Biochemist: The target is a bacterial HTH merR-type domain-containing protein, or possibly one domain of it: MEKRNEDYSALLDVELLKKLVVGIGEVSRITGIPIRKIRYWEEKGIIQSQKDKEGTTRRYDYMNIKKILLIQEMLEEGFTLEASVKKVEKRLLTLNDMFKNLSNHLEDKSSNSEEK

The starting design is a 75-residue minibinder: SVLDLAEEVLGVIDRAIAVGDAKGIGLRPALEKAKELVRESAEEAARSPNPEAYRKEFEELKEDFEMILSIARAL

Co-folded model of the target and the binder:
């Protein structure tokens, strides 16, 4: 049900996704996972918040939220936490590399510091 | 089957590699690693007493790489 036959200028969505950071309460609401479990996973190093210098509020980006969702799904399928984390981390590392390359390509195209 | 679905995922990745190469988007190293991950999970599923536990993983991977393919085509 996730995948639709939609046309995207997904490169704008990639940059928007990088700017979307939410607090732990929003993460809990989105994922359905209790705040206590989110804190536990962060303590174990499974996810990482962004430390905001200006405030005490910890922020979680899209990739951390997606990581939580994917791990939870694998736990429900019967995988151990260790196996779930390992599989999800490899998958997300690969996706992150792809988004980085797509973003760099878009940034190169939008650069006008050259005469050509 | 679950293994047929894994082959579909590999097919989507191959198409994404071809588009990325044609357009000069540096996707190949990451996509080759993605193929390794799919193959590893397919081998695990083939040995598993419950191969259906892997179906959701492959469905989601297919959606992810179809999205990457769509983005690459749009560039």
């Amino acid at each position: 049900m996730e995948k639709r036959n939609e046309d995207y200028s997904a490169l704008l969505d990639v940059e928007l996704l990088k700017k979307l950071v939410v607090g732990i309460g929003e993460v809990s609401r989105i994922t359905g996972i209790p705040i206590r479990k989110i804190r536990y996973w962060e303590e174990k190093g499974i996810i990482q918040s962004q430390k905001d210098k200006e405030g005490t509020t910890r922020r979680y980006d899209y990739m951390n939220i997606k990581k939580i969702l994917l791990i939870q799904e694998m736990l429900e399928e019967g995988f151990t936490l260790e196996a779930s984390v390992k599989k999800v981390e490899k998958r997300l590392l690969t996706l992150n590399d792809m988004f980085k390359n797509l973003s760099n390509h878009l940034e190169d195209k939008s650069s006008n510091s050259e005469e050509k | 089957s679950v293994l047929d679905l894994a082959e579909e995922v590999l097919g989507v990745i191959d198409r994404a590699i071809a588009v990325g190469d044609a357009k000069g988007i540096g996707l190949r190293p990451a996509l080759e690693k993605a193929k390794e991950l799919v193959r590893e999970s397919a081998e695990e599923a083939a040995r598993s007493p419950n191969p259906e536990a892997y179906r959701k993983e492959f469905e989601e991977l297919k959606e992810d790489f179809e999205m990457i393919l769509s983005i690459a085509r749009a560039l």

Where do they meet?

Structural biologist: Binder helices 2 and 3 lie against a mostly helical site. The target offers a charged region around K66, E73, K87 and R91, and a hydrophobic stretch through L95, M98, F99 and L102. Every structure and binding change here is a computational prediction rather than an observation.

Biochemist: Each round mutates the incumbent, the best binder so far. What happens with A30R and K33R?

Structural biologist: The pair comes out far behind in the prediction. On helix 2, A30 rests against target D97 and M98, while K33 grazes target T94. The variant cannot be placed reliably. Arginine may crowd the alanine's space, but either mutation could be responsible.

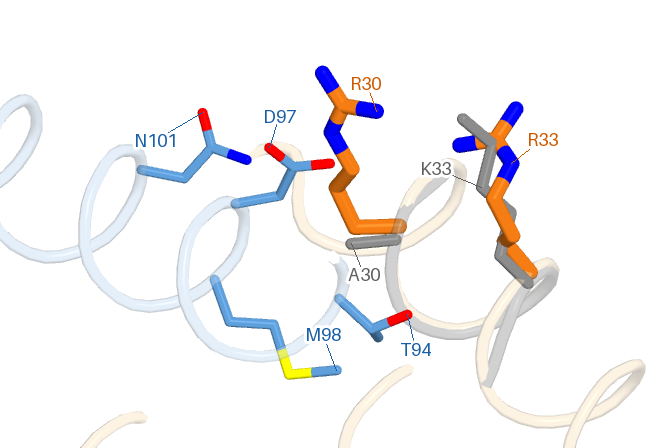
A30R and K33R laid onto the earlier pose near target T94, D97, M98 and N101, with old side chains gray, new ones orange and target residues blue. Each close-up shows one of several predicted models, with close polar atoms joined by dashes; the discussion ignores those that don't recur across predictions.

Biochemist: What about A30T with K56H?

Structural biologist: That also falls far behind in the prediction, with no dependable binding arrangement. Branched threonine might fit poorly against target M98, or histidine might disturb helix 3 where K56 meets target E73.

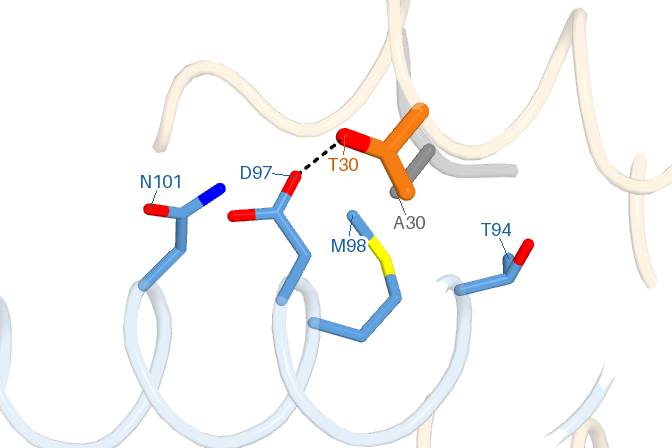
A30T near target T94, D97, M98 and N101.

Biochemist: And D64L, on helix 3?

Structural biologist: The prediction puts it far behind. D64 forms salt bridges with target K66 and R91 and touches L95; with leucine, the binder finds no convincing placement. Those basic residues probably need a negatively charged partner.

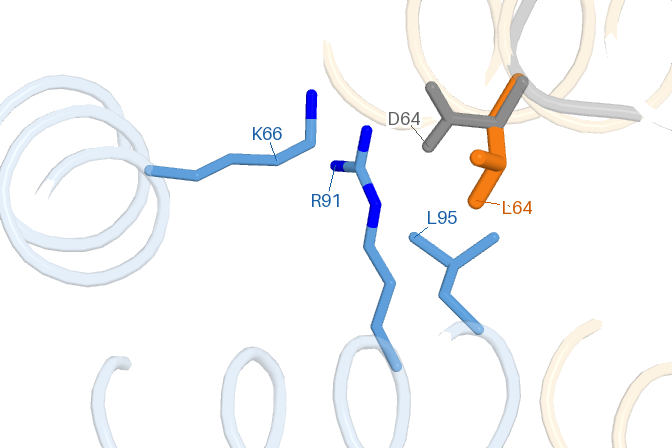
D64L laid onto the earlier pose beside target K66, R91 and L95.

Biochemist: How does L61I fare?

Structural biologist: It comes out ahead in the prediction and becomes the incumbent. Both isomers lie against target R91, but binder I68 now reaches target L95 and binder L75 reaches target L106, while binder E40 loses its salt bridge to target K90. Branching nearer the backbone may seat helix 3 better along the hydrophobic stretch.

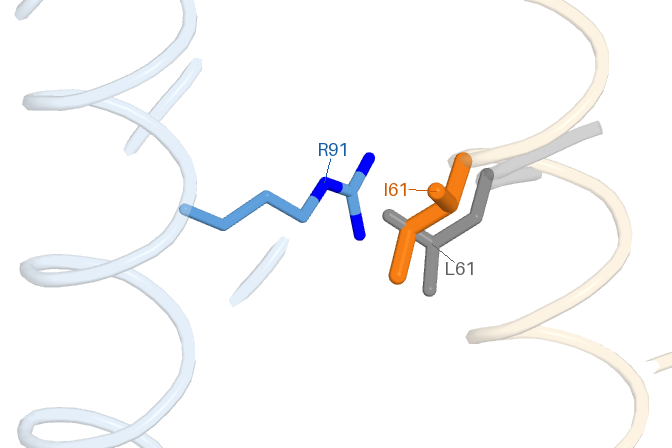
L61I beside target R91.

Biochemist: What does G24N do in the loop before helix 2?

Structural biologist: It comes out level in the prediction, so glycine stays. Either residue only brushes target H105.

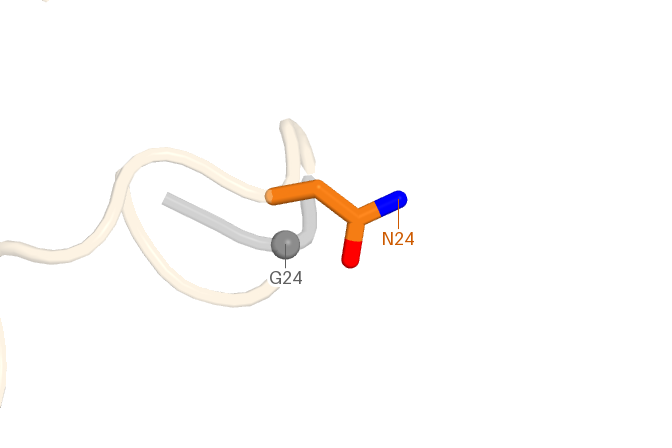
G24N, with no target residue close enough to draw.

Biochemist: And E60S, on helix 3?

Structural biologist: This one comes out far ahead in the prediction and is carried forward. Glutamate forms a salt bridge with target R91 but sits close to the target's negative E73. Serine hydrogen-bonds to R91, with backbone involvement too. It likely removes the repulsion while still engaging the arginine.

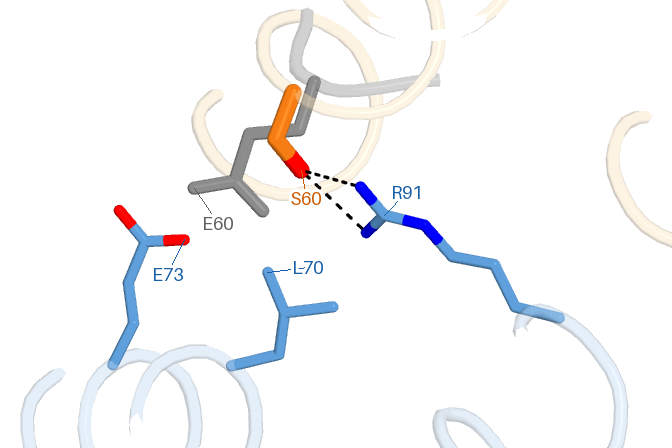
E60S among target L70, E73 and R91.

Biochemist: What about I71M and L75M, near the binder's end?

Structural biologist: The prediction has them level, and the incumbent stands. Position 71 trades target L11 for F99 while keeping L102. Position 75 retains target L102, H105 and L106 and its backbone hydrogen bond to K109. The contacts remain largely hydrophobic.

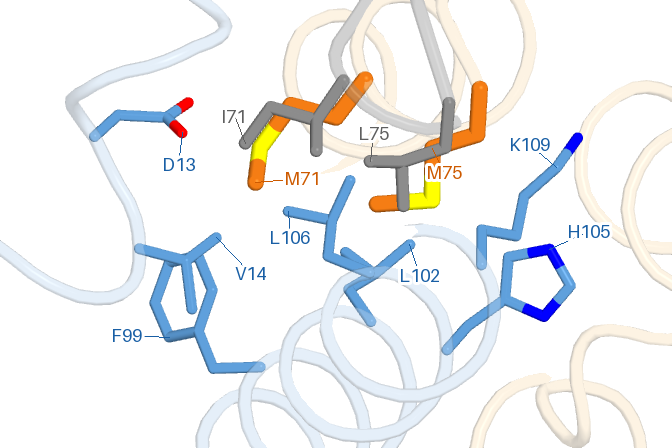
I71M and L75M with target residues including F99, L102, H105, L106 and K109.

Biochemist: How about E44Y, on helix 2?

Structural biologist: It lands far behind in the prediction. E44 forms a salt bridge with target K87, whereas the tyrosine lies against target L102 and H105 in a different binding pose. Losing the charge pair may unseat the binder, or the ring may favor the other surface.

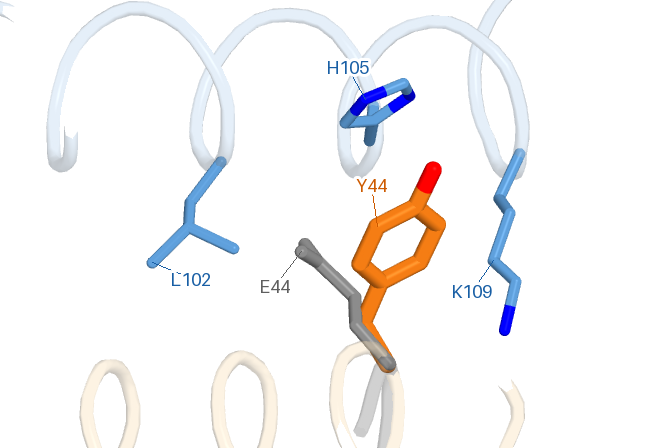
E44Y near target L102, H105 and K109, with the old binder laid onto the new pose.

Biochemist: And S70F, on helix 3?

Structural biologist: Level in the prediction, so serine remains. Its hydrogen bond to target D7 disappears, phenylalanine finds no consistent partner, and binder A53 loses touch with target F79. Those contacts appear dispensable.

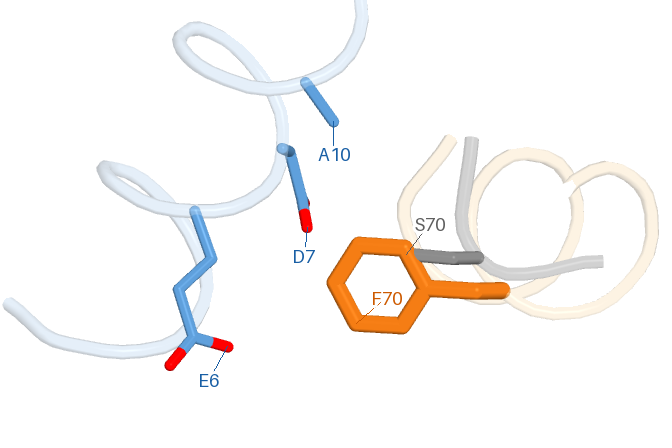
S70F near target E6, D7 and A10.

Biochemist: What happens when F65H accompanies I71M?

Structural biologist: Together they come out ahead in the prediction, and both join the incumbent. Histidine keeps phenylalanine's contact with target M98 using a smaller, more polar ring. Methionine leaves target L11 and lies against V14, F99 and L102. This round alone cannot divide the credit.

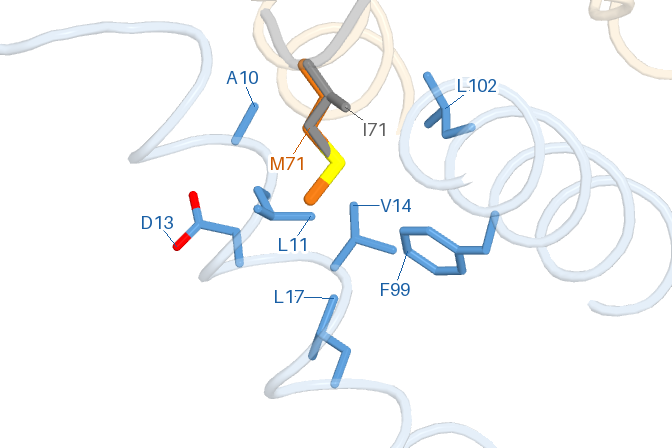
I71M with target residues including L11, V14, F99 and L102.

Biochemist: What about G26D with A74R?

Structural biologist: They come out even in the prediction and are set aside. The loop's hydrogen bond from position 26 to target N101 involves backbone and survives the swap. A74 skims target E6, D7 and A10; arginine leans on E6 without forming a salt bridge.

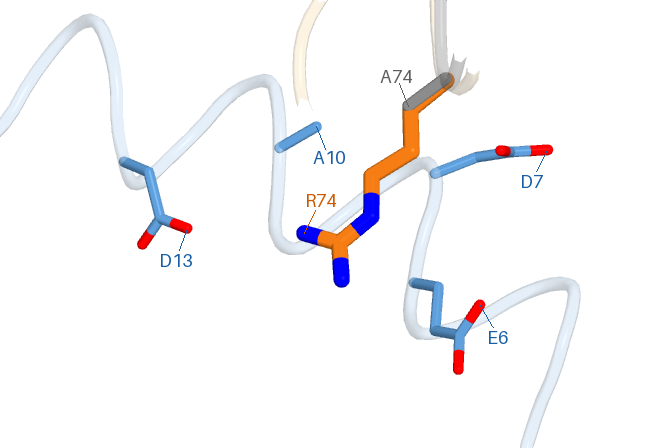
A74R near target E6, D7, A10 and D13.

Biochemist: And M71I, restoring isoleucine?

Structural biologist: The prediction is level, so M71 stays. Isoleucine contacts target A10 and L11 instead of V14 and F99, keeping L102. Since either residue serves, F65H probably supplies most of the pair's gain, though its contacts don't explain why.

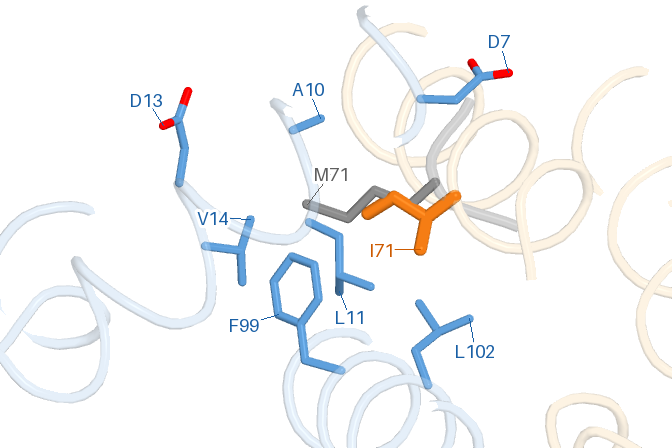
M71I with target residues including A10, L11, V14, F99 and L102.

Biochemist: How does I25V do in the loop?

Structural biologist: It ties in the prediction and is not kept. Valine preserves the contacts with target L102 and H105 and adds N101, so a slightly smaller hydrophobic residue seems sufficient.

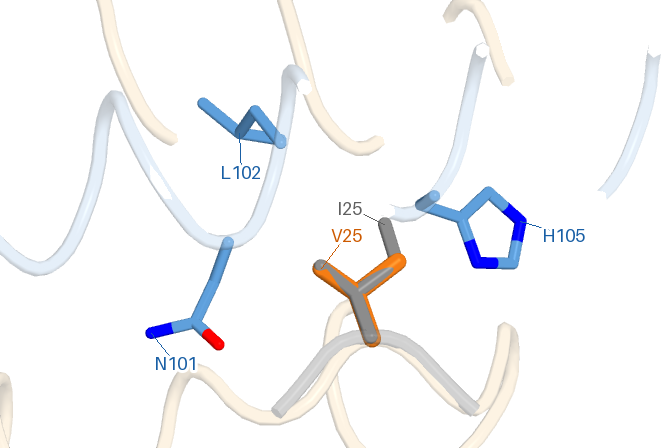
I25V beside target N101, L102 and H105.

Biochemist: What about A30S?

Structural biologist: Level again in the prediction, leaving alanine in place. Both sit against target M98. Alongside the arginine and threonine variants, this suggests that small size matters here, although each of those carries a second mutation.

Before that comes G24N with A74Q.

Biochemist: And how does that pair fare?

Structural biologist: It too is level in the prediction, and neither mutation is kept. Position 24 loses its faint touch on target H105, while glutamine, much like alanine, only skims target D7 and A10. Both positions seem peripheral.

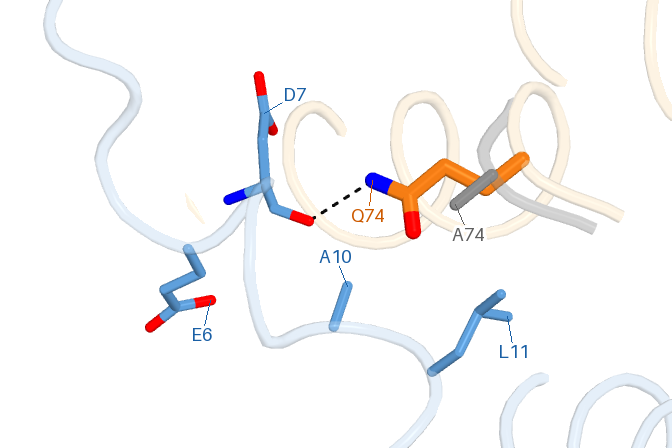
A74Q near target E6, D7, A10 and L11.



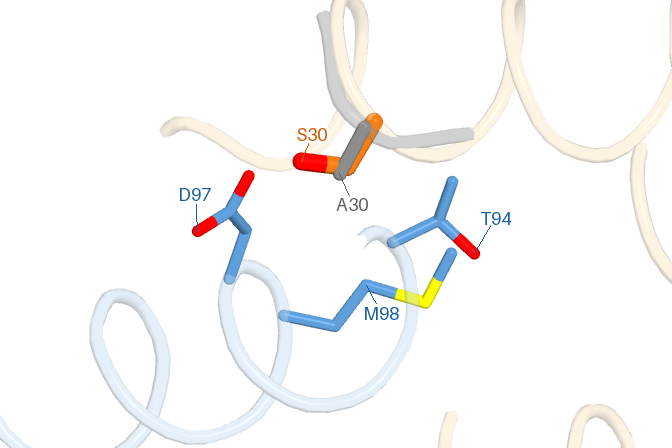
A30S beside target T94, D97 and M98.

Biochemist: What do L27M and K56R do?

Structural biologist: They draw level in the prediction, so the incumbent holds. On helix 2, methionine keeps target M98 and L102 and adds N101, which binder I25 also reaches. Arginine keeps lysine's contact with target E73 and salt bridge to E77, and adds a bridge to E76. Extra contacts need not improve predicted binding.

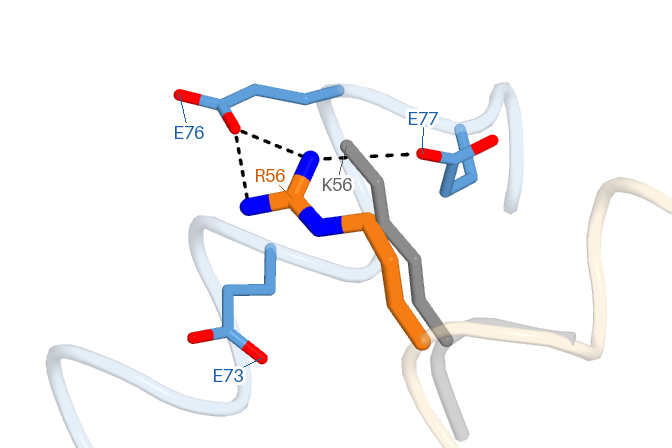
K56R beside target E73, E76 and E77.

Biochemist: And Y54F with M67I, both on helix 3?

Structural biologist: The prediction shows a tie, and neither is adopted. Either ring rests on target F79, suggesting the hydroxyl is unnecessary. Position 67 gives up target F99 and merely grazes V14, at no apparent cost.

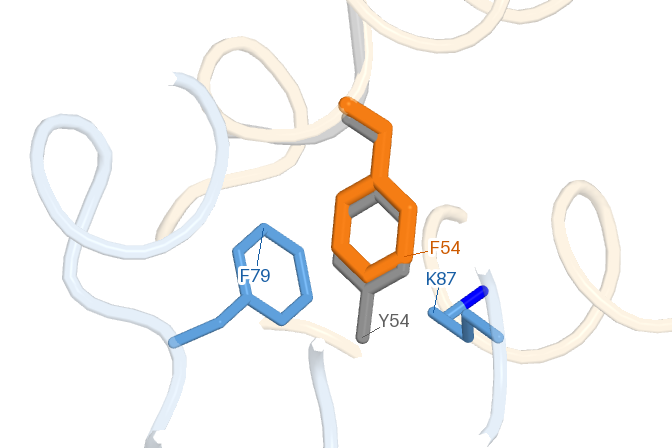
Y54F near target F79 and K87.

Biochemist: How about L75M alone?

Structural biologist: It comes out level in the prediction, so leucine stays. Methionine covers the same target residues, L102, H105 and L106, and preserves the backbone hydrogen bond to K109.

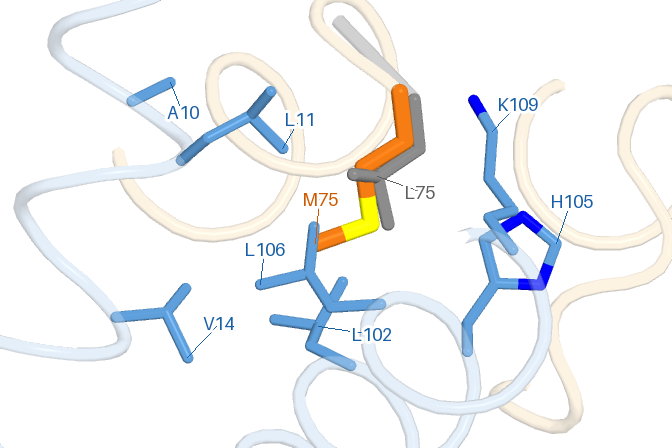
L75M with target residues including L102, H105, L106 and K109.

Biochemist: And L37F with D64A?

Structural biologist: That pair comes out behind in the prediction and is dropped. On helix 2, phenylalanine keeps target K90 and adds R91, while binder K33 loses target T94. Alanine still touches target L95 but gives up the salt bridges to K66 and R91. Given D64L, the missing charge is the likelier cause, though L37F may contribute.

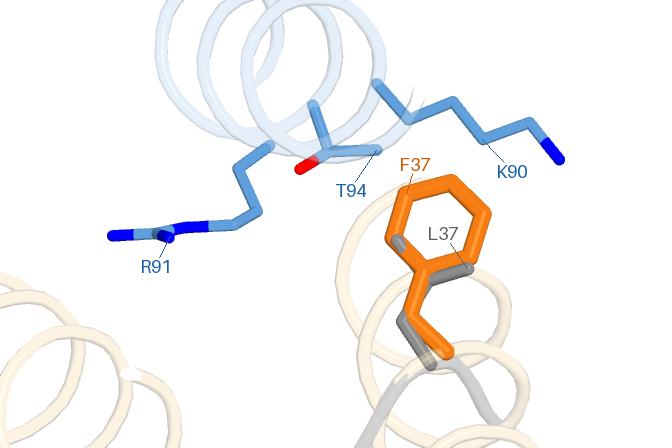
L37F beside target K90, R91 and T94.

Biochemist: Which design is best overall?

Structural biologist: The one carrying E60S, L61I, F65H and I71M, which comes out far ahead of the start in the prediction: SVLDLAEEVLGVIDRAIAVGDAKGIGLRPALEKAKELVRESAEEAARSPNPEAYRKEFESIKEDHEMILSMARAL

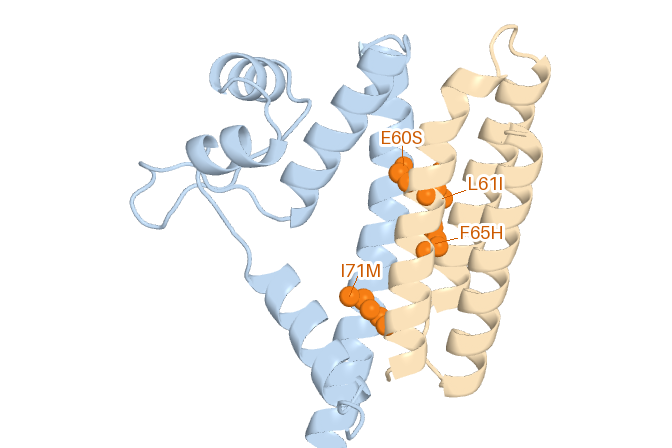
The final complex, with the target pale blue, the binder pale orange and side chains that differ from the start as orange spheres.

Biochemist: So what does this target want from a binder?

Structural biologist: The predictions favor carefully placed charge: binder D64 facing target K66 and R91, and binder E44 facing target K87. At binder position 60, near both target R91 and E73, they prefer a small, neutral hydrogen-bonding serine, with isoleucine next door at 61.

Along the target's M98, F99 and L102 surface, they favor hydrophobic binder residues at 25, 27, 71 and 75, where similar side chains are interchangeable. Binder I68 also sits there, though it is never varied. Against target M98, the likely preferences are histidine at binder position 65 and alanine or serine at 30.

They argue against removing the binder's acids at 44 or 64, placing glutamate beside target E73 and, less certainly, adding bulk at binder position 30.